# A minibinder on a gamma carbonic anhydrase family protein: reading the interface swap by swap

## The starting design and how it sits

The target is a gamma carbonic anhydrase family protein from a Chloroflexota bacterium, possibly one domain of it. Enzymes of this family typically fold into a left-handed beta helix.

Target sequence: MPVLTYLAHQPALGTRVSMAETAVVVGRVSIAGPAAIDEDAVVRGDQNRVDVGPRFRMGRKSTVHVEVHTPTSIGADVWVGDEAVVHATTLGDGVRVEDGGLVLSTSSVGDGSIVAADSIVPEGVSFPDNSYIEGTPGRRIRDTTPEERAETLARIRSALGL

The binder is an 81-residue minibinder.

Starting binder sequence: MKKYTKEEKEKILEKAFEEIKEERKILLKENKGKEISEDVLKTIKEEFEELKKKFEDYDNKYSLFRAVEDLQNIFTIYALR

The two are predicted to dock like this:
């Protein structure tokens, strides 16, 4: 049963939300769809709500979670890499969190941005649109390029069969 | 960046384990209505020990945060197996 009620909140999954058998979605979660949620990926809306826009991908063993006082809001055309963690944050449209990226509470990541592999968006830090974010802790080291932003869309379309 | 002693890390993880164990009971009640089996609990404890080994060098808040998130995922994924 990969779609779980928690404290009387049942996830609302839109059209064409594809979930691997071992993926789990719990509680106050709304996913517009289409979406692909890979093996062992977890979306937990246990303490607050998770809202996810259309054309969404979560990689293997990735996490979307919340905090008591801070929901998670994810825009359209977002790619979450394998083992990445998106926690109590706001991700704009066209954001790509590469494998192992960690986005922490009360942060925000603007449209068209990339969180590089294994990089960390620290708590409370906001990055503007089109930021290439790298490091532990993450820094905006340059703008993303149009090619990089197009790659995000291309990966998502491929994962969704569009 | 604060570094955590081995004792501090173990205390944080053990506290998280007990808190997440209680949250898991709510999931079971609302979706299956049965208690965690001893076999599932054993598997979860084994996963917890492997997690501690994987993060032996976690001495800062980021790596510890990831360890706690991974622990929560272990309970969520195995909750209904």
């Amino acid at each position: 049963m990969p779609v779980l009620t928690y404290l009387a909140h049942q996830p609302a999954l839109g059209t064409r939300v594809s979930m691997a058998e071992t993926a789990v979605v719990v509680g106050r979660v709304s996913i517009a769809g289409p979406a692909a949620i890979d093996e062992d990926a977890v979306v937990r809306g246990d303490q607050n709500r998770v809202d996810v826009g259309p054309r969404f991908r979560m990689g293997r063993k990735s996490t979307v979670h919340v905090e008591v006082h801070t929901p998670t809001s994810i825009g359209a055309d977002v790619w979450v890499g394998d083992e990445a963690v998106v926690h109590a944050t706001t991700l704009g449209d066209g954001v790509r969190v590469e494998d192992g990226g960690l986005v922490l509470s009360t942060s925000s990541v603007g449209d068209g941005s990339i969180v590089a592999a294994d990089s960390i968006v620290p708590e409370g830090v906001s990055f503007p649109d089109n930021s290439y974010i790298e490091g532990t802790p993450g820094r905006r080291i340059r703008d993303t390029t149009p090619e990089e932003r197009a790659e995000t869309l291309a990966r998502i379309r491929s994962a969704l069969g569009l | 960046m604060k570094k955590y002693t081995k004792e501090e890390k173990e205390k944080i993880l053990e506290k998280a384990f007990e808190e997440i164990k209680e949250e898991r009971k709510i999931l079971l009640k609302e979706n299956k209505g049965k208690e965690i089996s001893e076999d599932v609990l054993k598997t979860i404890k084994e996963e917890f020990e492997e997690l501690k080994k994987k993060f032996e060098d976690y001495d800062n808040k980021y790596s510890l945060f990831r360890a706690v998130e991974d622990l929560q995922n272990i309970f969520t994924i195995y909750a209904l197996r």

Nothing here has been measured in a laboratory: the structures and the outcomes alike are computed predictions.

In the starting model, two binder helices do most of the work. On helix 1, I26, L27, E30 and N31 lie against the target's N-terminal loop, chiefly L4, Y6 and L7. Helix 3 crosses the target's strands and neighbouring loops. Its Y62 and F65 rest on a greasy patch that includes the target's L102 and L104, R66 hydrogen-bonds to the backbone of the target's E83 and G100, and E69 bonds to the target's H65 and H87. Further along, N73 meets the target's V42, R44 and T63, while T76 and I77 cover V42. L80, in the binder's closing loop, touches the target's M1 and L4.

Each variant below is compared with the current lead, the best design so far.

## Helix 3 and helix 1 against strands and loops

Is F65M/I77L an upgrade over the current lead for predicted binding? Binder F65 packs on the target's H87, L102 and L104. Binder I77 packs on the target's D40 and V42.

Result: No, the prediction is a sideways move, and the starting design stays the lead. M65 keeps only L104 and L77 keeps only V42, while neighbouring E69 and T76 gain contacts with the target's H65 and R44. Both swaps exchange one greasy side chain for another, which may be why little changes. Tested as a pair, they can't be judged singly.

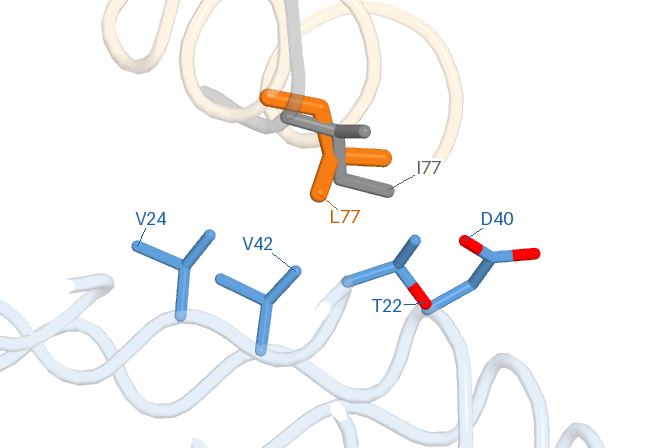
Close-up of I77L with the target's T22, V24, D40 and V42; the old side chain is gray, the new one orange and the target's residues blue. Dashes in these pictures mark polar contacts in a single prediction; the text follows the consensus of the predictions, so the two can differ.

Identify the impact of L27Y/N73D on the predicted binding strength of this binder. Binder L27 packs on the target's L4 and Y6. Binder N73 packs on V42 and hydrogen-bonds to R44 and T63.

Result: Predicted binding strength increases, and this variant becomes the current lead. Y27 now packs on the target's Y6 and L7 and hydrogen-bonds to the backbone of L7. D73 forms a salt bridge with R44 and keeps its bond to T63. Elsewhere, binder K54 pairs with the target's E83, while I26 lets go of Y6 and L7. A negative aspartate plausibly suits the positive R44 better than a neutral asparagine, but the pair doesn't show how much each swap contributes.

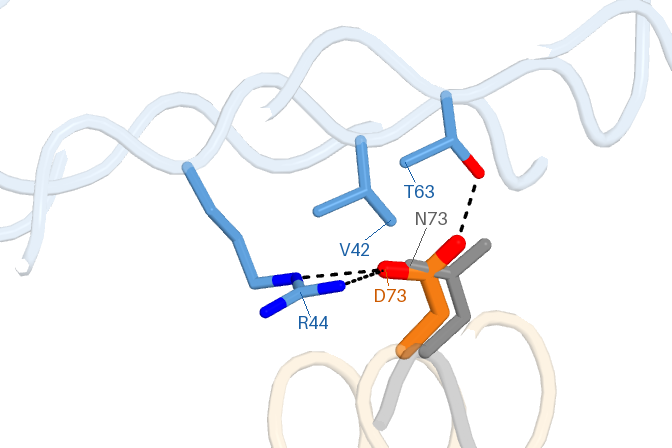
Close-up of N73D with the target's V42, R44 and T63.

How does D70R alter the way the binder is predicted to recognise the target? Binder D70, on helix 3, makes no steady contact with the target.

Result: Recognition is predicted to improve, and R70 is carried forward in the new lead. Its side chain hydrogen-bonds to the backbone of the target's D40 and K61 and lies against K61. The likely reason is reach: arginine is much longer than aspartate and has several groups able to hydrogen-bond, so an idle position becomes a working one.

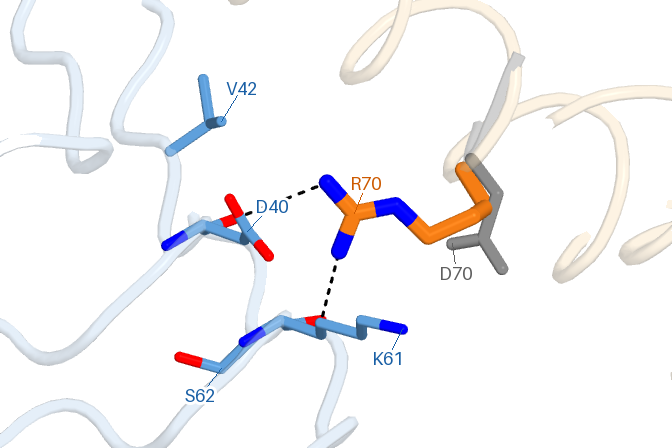
Close-up of D70R with the target's D40, V42, K61 and S62.

## The far half of helix 3

Is N31I/I77Y an upgrade over the current lead for predicted binding? In this lead, binder N31 only grazes the target's L7, while I77 packs on D40 and V42.

Result: No, it is predicted to be a severe downgrade, and the lead stands. I31 does settle on L7, but Y77 turns to the target's T22 and V24 and gives up D40 and V42. Nearby, T76 loses V24 and V42, and L80 loses L4. The bulky tyrosine may not fit the space that isoleucine fills, though the pair leaves the share of each swap unsettled.

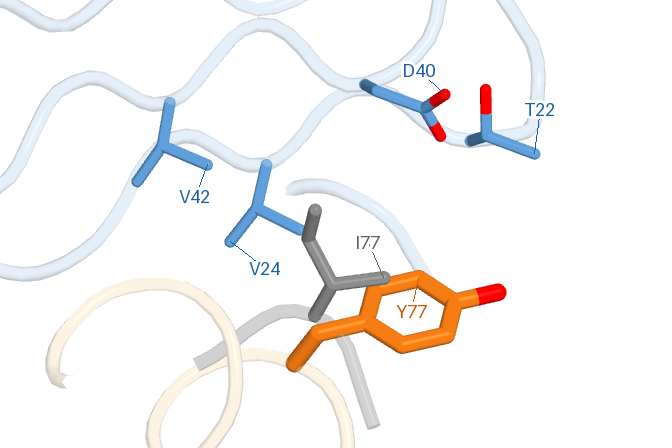
Close-up of I77Y with the target's T22, V24, D40 and V42.

Identify the impact of Q72V on the predicted binding strength of this binder. Binder Q72 both hydrogen-bonds to the target's R44 and packs on it.

Result: Predicted binding strength decreases, so Q72 stays. V72 still packs on R44, but the hydrogen bond is gone, since valine's side chain can't form one. That loss is a reasonable explanation. Contacts also slip farther away: Y27 loses the target's L7, and E69 loses its bond to H87.

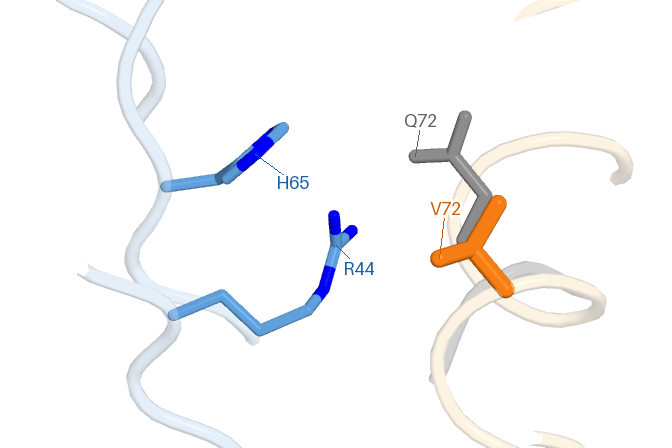
Close-up of Q72V with the target's R44 and H65.

How does R66I/I77V alter the way the binder is predicted to recognise the target? Binder R66 hydrogen-bonds to the backbone of the target's G100 and packs on L102. Binder I77 packs on D40 and V42.

Result: Recognition is predicted to worsen greatly, and the lead is unchanged. I66 keeps L102 but has no means of bonding to G100. V77 makes only glancing contact with the target's T22, V24, D40 and V42, T76 loses V42, and binder R81 loses L4. A lost polar contact and a shorter greasy side chain could both contribute; this variant can't divide the blame.

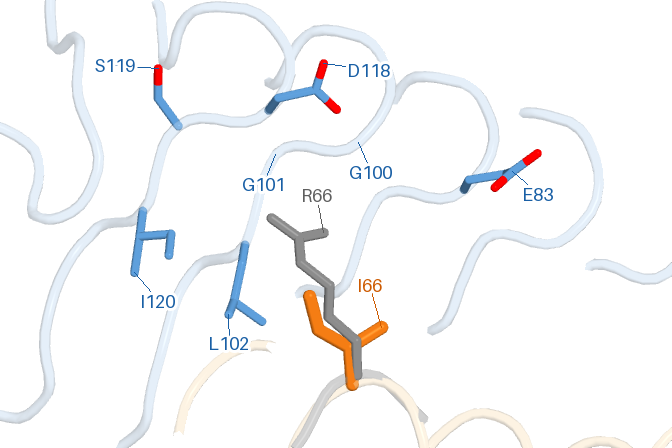
Close-up of R66I with the target's E83, G100, G101, L102, D118, S119 and I120.

Is I77T an upgrade over the current lead for predicted binding? Here I77 changes alone, from the same packing on the target's D40 and V42.

Result: No, the prediction is again a steep downgrade, and I77 is kept. T77 packs on the target's V24 instead, while T76 loses V42 and R81 loses L4. Threonine is smaller and more polar than isoleucine, so it probably fills this greasy spot poorly. With no second swap present, the drop belongs to position 77.

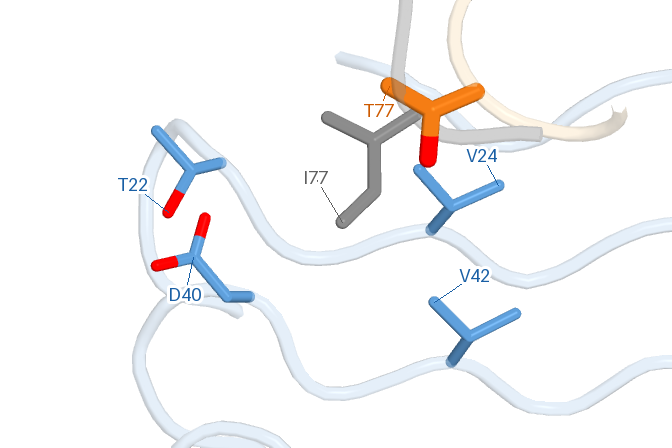
Close-up of I77T with the target's T22, V24, D40 and V42.

## Helix 3 and the closing loop

Identify the impact of D73Q/L80W on the predicted binding strength of this binder. Binder D73 holds the target's R44 in a salt bridge, hydrogen-bonds to T63 and packs on V42 and T63. Binder L80 packs on the target's L4 and V26.

Result: Predicted binding strength falls sharply, and the lead remains. Q73 hydrogen-bonds to T63 and to the backbone of the target's D40, K61 and S62, but being neutral it can't keep the salt bridge with R44. W80 holds L4 and loses V26. R81 gains a salt bridge with D40, yet Y27 loses L7. The missing charge pair is a likely factor, though the two swaps aren't separated.

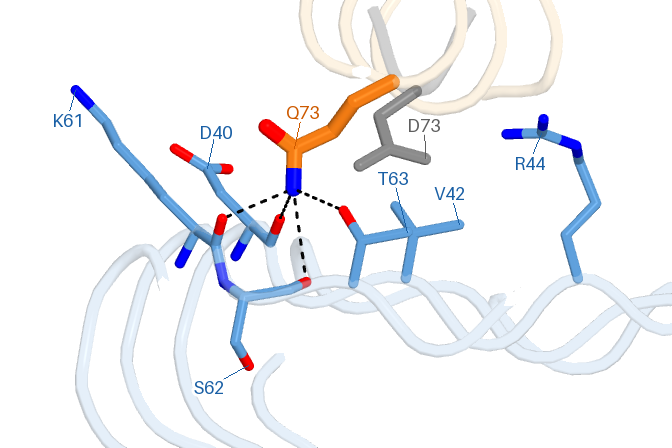
Close-up of D73Q with the target's D40, V42, R44, K61, S62 and T63.

How does Y62E alter the way the binder is predicted to recognise the target? Binder Y62 packs on the target's L102, L104 and I120.

Result: Recognition is predicted to worsen, and Y62 stays. E62 still touches L102 and I120 but no longer L104. A charged side chain is generally a poor match for a greasy patch like this one, whereas tyrosine offers a broad aromatic face.

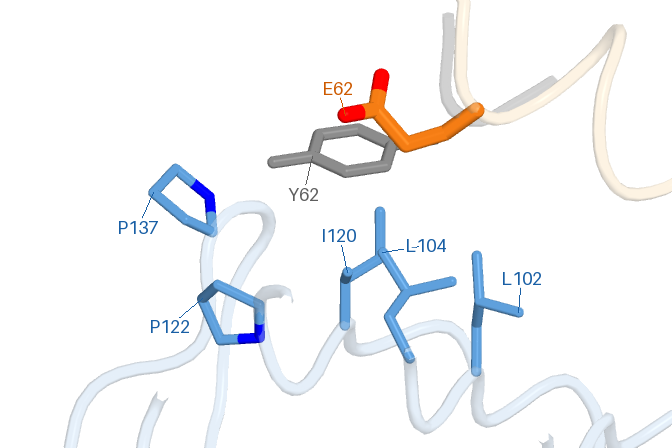
Close-up of Y62E with the target's L102, L104, I120, P122 and P137.

Is L80V an upgrade over the current lead for predicted binding? Binder L80 packs on the target's L4 and V26.

Result: No, it is predicted to be a downgrade, and L80 is retained. V80 keeps L4 but not V26, which fits valine's shorter side chain. The surroundings shift too: I26 and E30 pick up contacts with the target's Y6, while Y27 trades L7 for V26 and R81 leaves L4.

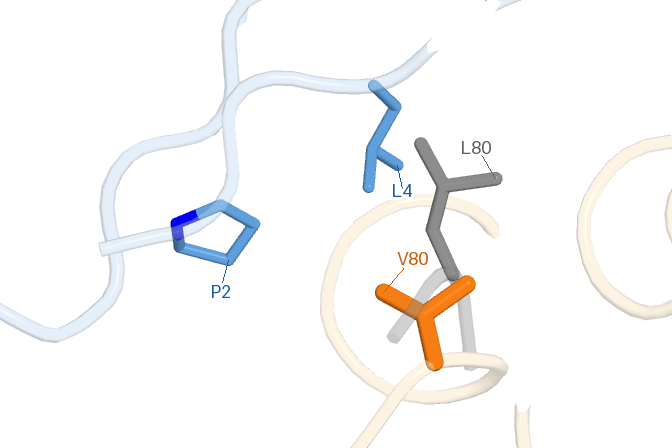
Close-up of L80V, with the old binder laid onto the new pose, showing the target's P2 and L4.

## Helix 1, the R44 site and the G100 loop

Identify the impact of Y27I on the predicted binding strength of this binder. Binder Y27 packs on the target's Y6 and L7 and hydrogen-bonds to the backbone of L7.

Result: Predicted binding strength decreases, and Y27 holds its place. I27 packs only on Y6. Isoleucine has neither an aromatic ring nor a hydroxyl, so losing both the packing and the bond at L7 is a plausible cause. T76 also loses V42, and R81 loses L4.

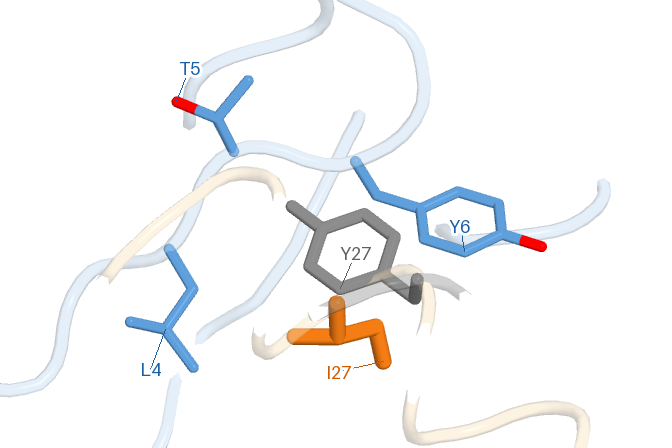
Close-up of Y27I, with the old binder laid onto the new pose, showing the target's L4, T5 and Y6.

How does Q72R alter the way the binder is predicted to recognise the target? Binder Q72 hydrogen-bonds to the target's R44 and packs on it.

Result: Recognition is predicted to worsen, so glutamine stays. R72 still packs on R44, but two positive charges now sit close together and the hydrogen bond is lost. Repulsion is the likely reason. Binder R24 also drifts near R44, adding another like charge.

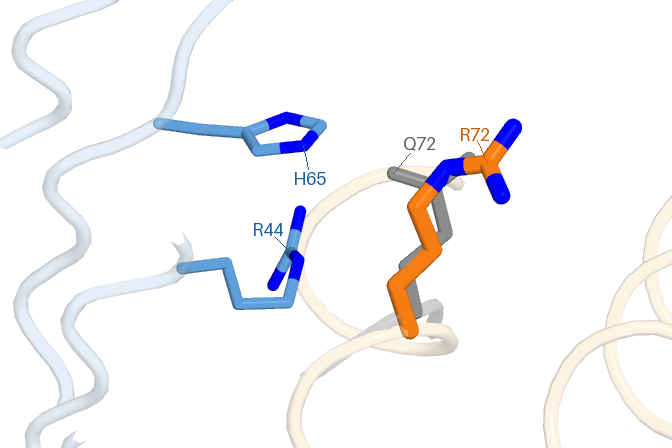
Close-up of Q72R with the target's R44 and H65.

Is D59G an upgrade over the current lead for predicted binding? Binder D59 sits in a loop and has no steady contact with the target.

Result: No, a sideways move is predicted, and the lead is unchanged. G59 makes no steady contact either. The one recorded loss is T76's packing on the target's R44. A position that doesn't meet the target would be expected to matter little to the interface.

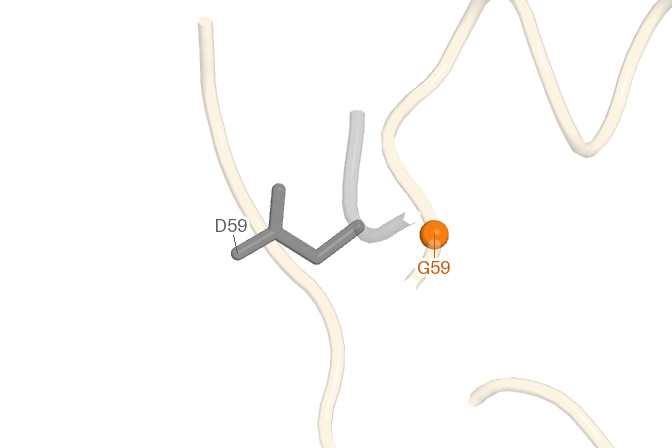
Close-up of D59G, where no target residue is close enough to be drawn.

Identify the impact of R66K on the predicted binding strength of this binder. Binder R66 hydrogen-bonds to the backbone of the target's G100 and packs on L102.

Result: Predicted binding strength increases, and K66 is carried forward in the new lead. K66 keeps both contacts and adds packing on the target's V85, while Y62 gains T136. Lysine preserves the positive charge and the ability to hydrogen-bond; the extra packing may account for the gain, though the contacts don't prove it.

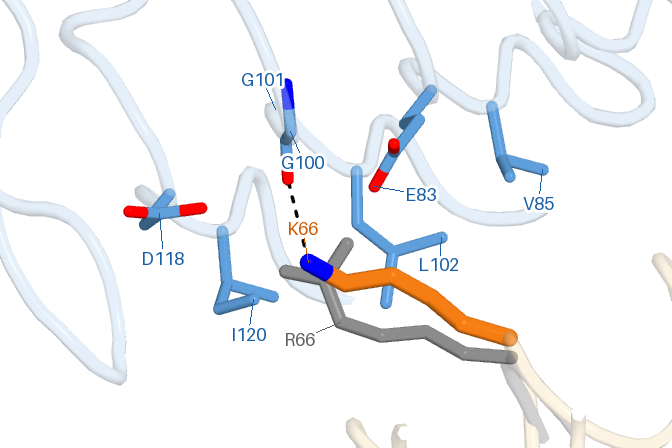
Close-up of R66K with the target's E83, V85, G100, G101, L102, D118 and I120.

## Neighbours at R44, and helix 1 again

How does Q72Y/D73Q alter the way the binder is predicted to recognise the target? Binder Q72 hydrogen-bonds to and packs on the target's R44. Beside it, D73 forms a salt bridge with R44, bonds to T63 and packs on V42 and T63.

Result: Recognition is predicted to worsen greatly, and the lead stands. Y72 only packs on R44. Q73 bonds to T63 and to the backbone of D40, K61 and S62, but the salt bridge is gone. I26 gains Y6 and L7, while Y27 loses L7 and Y62 loses T136. Weaker polar pairing with R44 is a likely cause, with the share of each swap unknown.

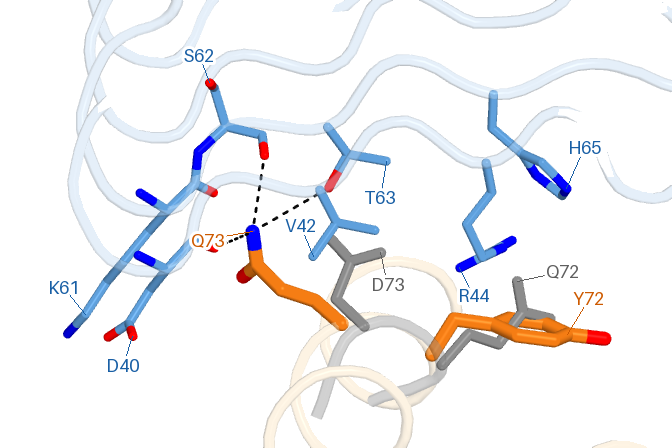
Close-up of D73Q and Q72Y with the target's D40, V42, R44, K61, S62, T63 and H65.

Is I26E an upgrade over the current lead for predicted binding? Binder I26, on helix 1, has no steady contact with the target in this lead.

Result: No, it is predicted to be a sideways move, and I26 is kept. E26 finds no steady contact either. Even a change from greasy to charged appears to matter little where the side chain doesn't meet the target.

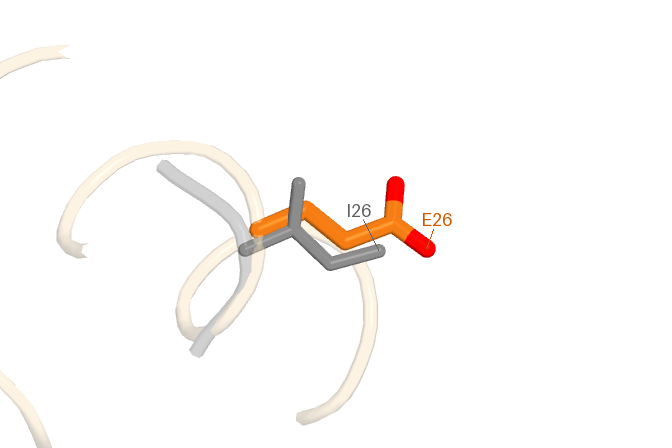
Close-up of I26E, where no target residue is close enough to be drawn.

Identify the impact of Y27L on the predicted binding strength of this binder. Binder Y27 packs on the target's Y6 and L7 and bonds to the backbone of L7. Leucine is what the starting design carried here.

Result: Predicted binding strength decreases, and Y27 stays. L27 packs on Y6 but loses both contacts with L7, and L80 loses V26. Leucine is greasy but can't supply the hydrogen bond, a likely part of the cost.

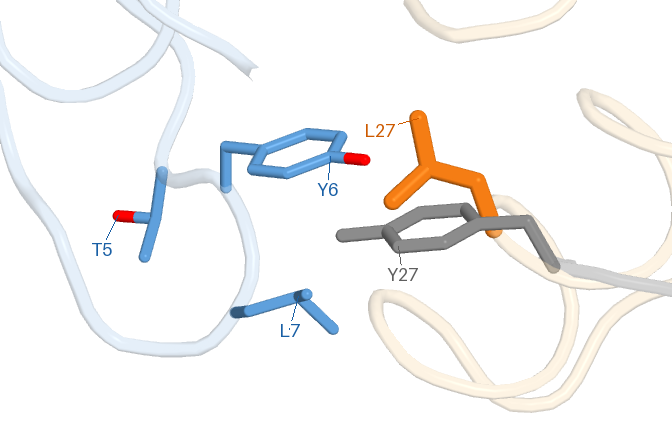
Close-up of Y27L with the target's T5, Y6 and L7.

## The final design and what this target wants

The overall best is the lead set by R66K. It differs from the starting design by L27Y, N73D, D70R and R66K, and is predicted to bind far better than that design.

Final binder sequence: MKKYTKEEKEKILEKAFEEIKEERKIYLKENKGKEISEDVLKTIKEEFEELKKKFEDYDNKYSLFKAVERLQDIFTIYALR

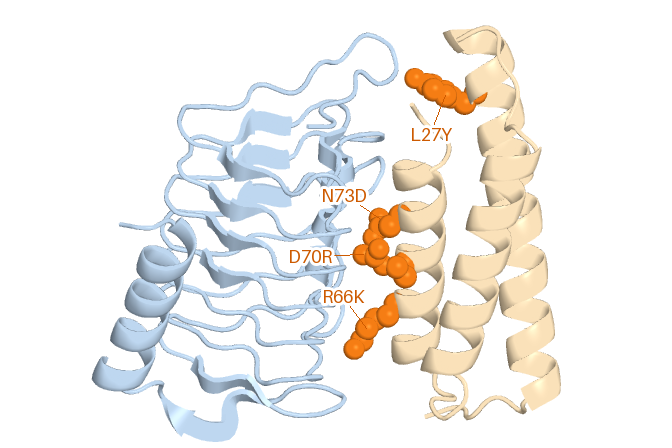
The whole final complex, with the target pale blue, the binder pale orange and the side chains that differ from the start shown as orange spheres.

The predictions favor a binder that matches a mixed surface. Around the target's R44, they favor aspartate at 73 and glutamine at 72. Valine and arginine at 72 each fare worse alone. Glutamine at 73 fares much worse both times, but always beside another swap, so its own cost is uncertain.

Position 77 favors isoleucine. Threonine alone is a large setback, and tyrosine and valine do badly in pairs; leucine holds level, but only alongside F65M. In the loop, leucine at 80 is favored over the shorter valine. At 62, a broad aromatic suits the patch of L102, L104 and I120 better than a charged glutamate.

At the target's N-terminal loop, tyrosine at 27 is preferred to isoleucine or leucine, probably because it both packs and hydrogen-bonds at L7. Long, positively charged side chains serve well at 70 and 66, where they reach the backbone of D40 and K61, and of G100. At 66, lysine is predicted to beat arginine.

The things to avoid are a positive charge at 72 facing R44, a small polar residue at 77, and a charge on the greasy patch under 62. Positions 26 and 59, which don't touch the target in the designs where they were tested, offer little to gain or lose from the swaps tried.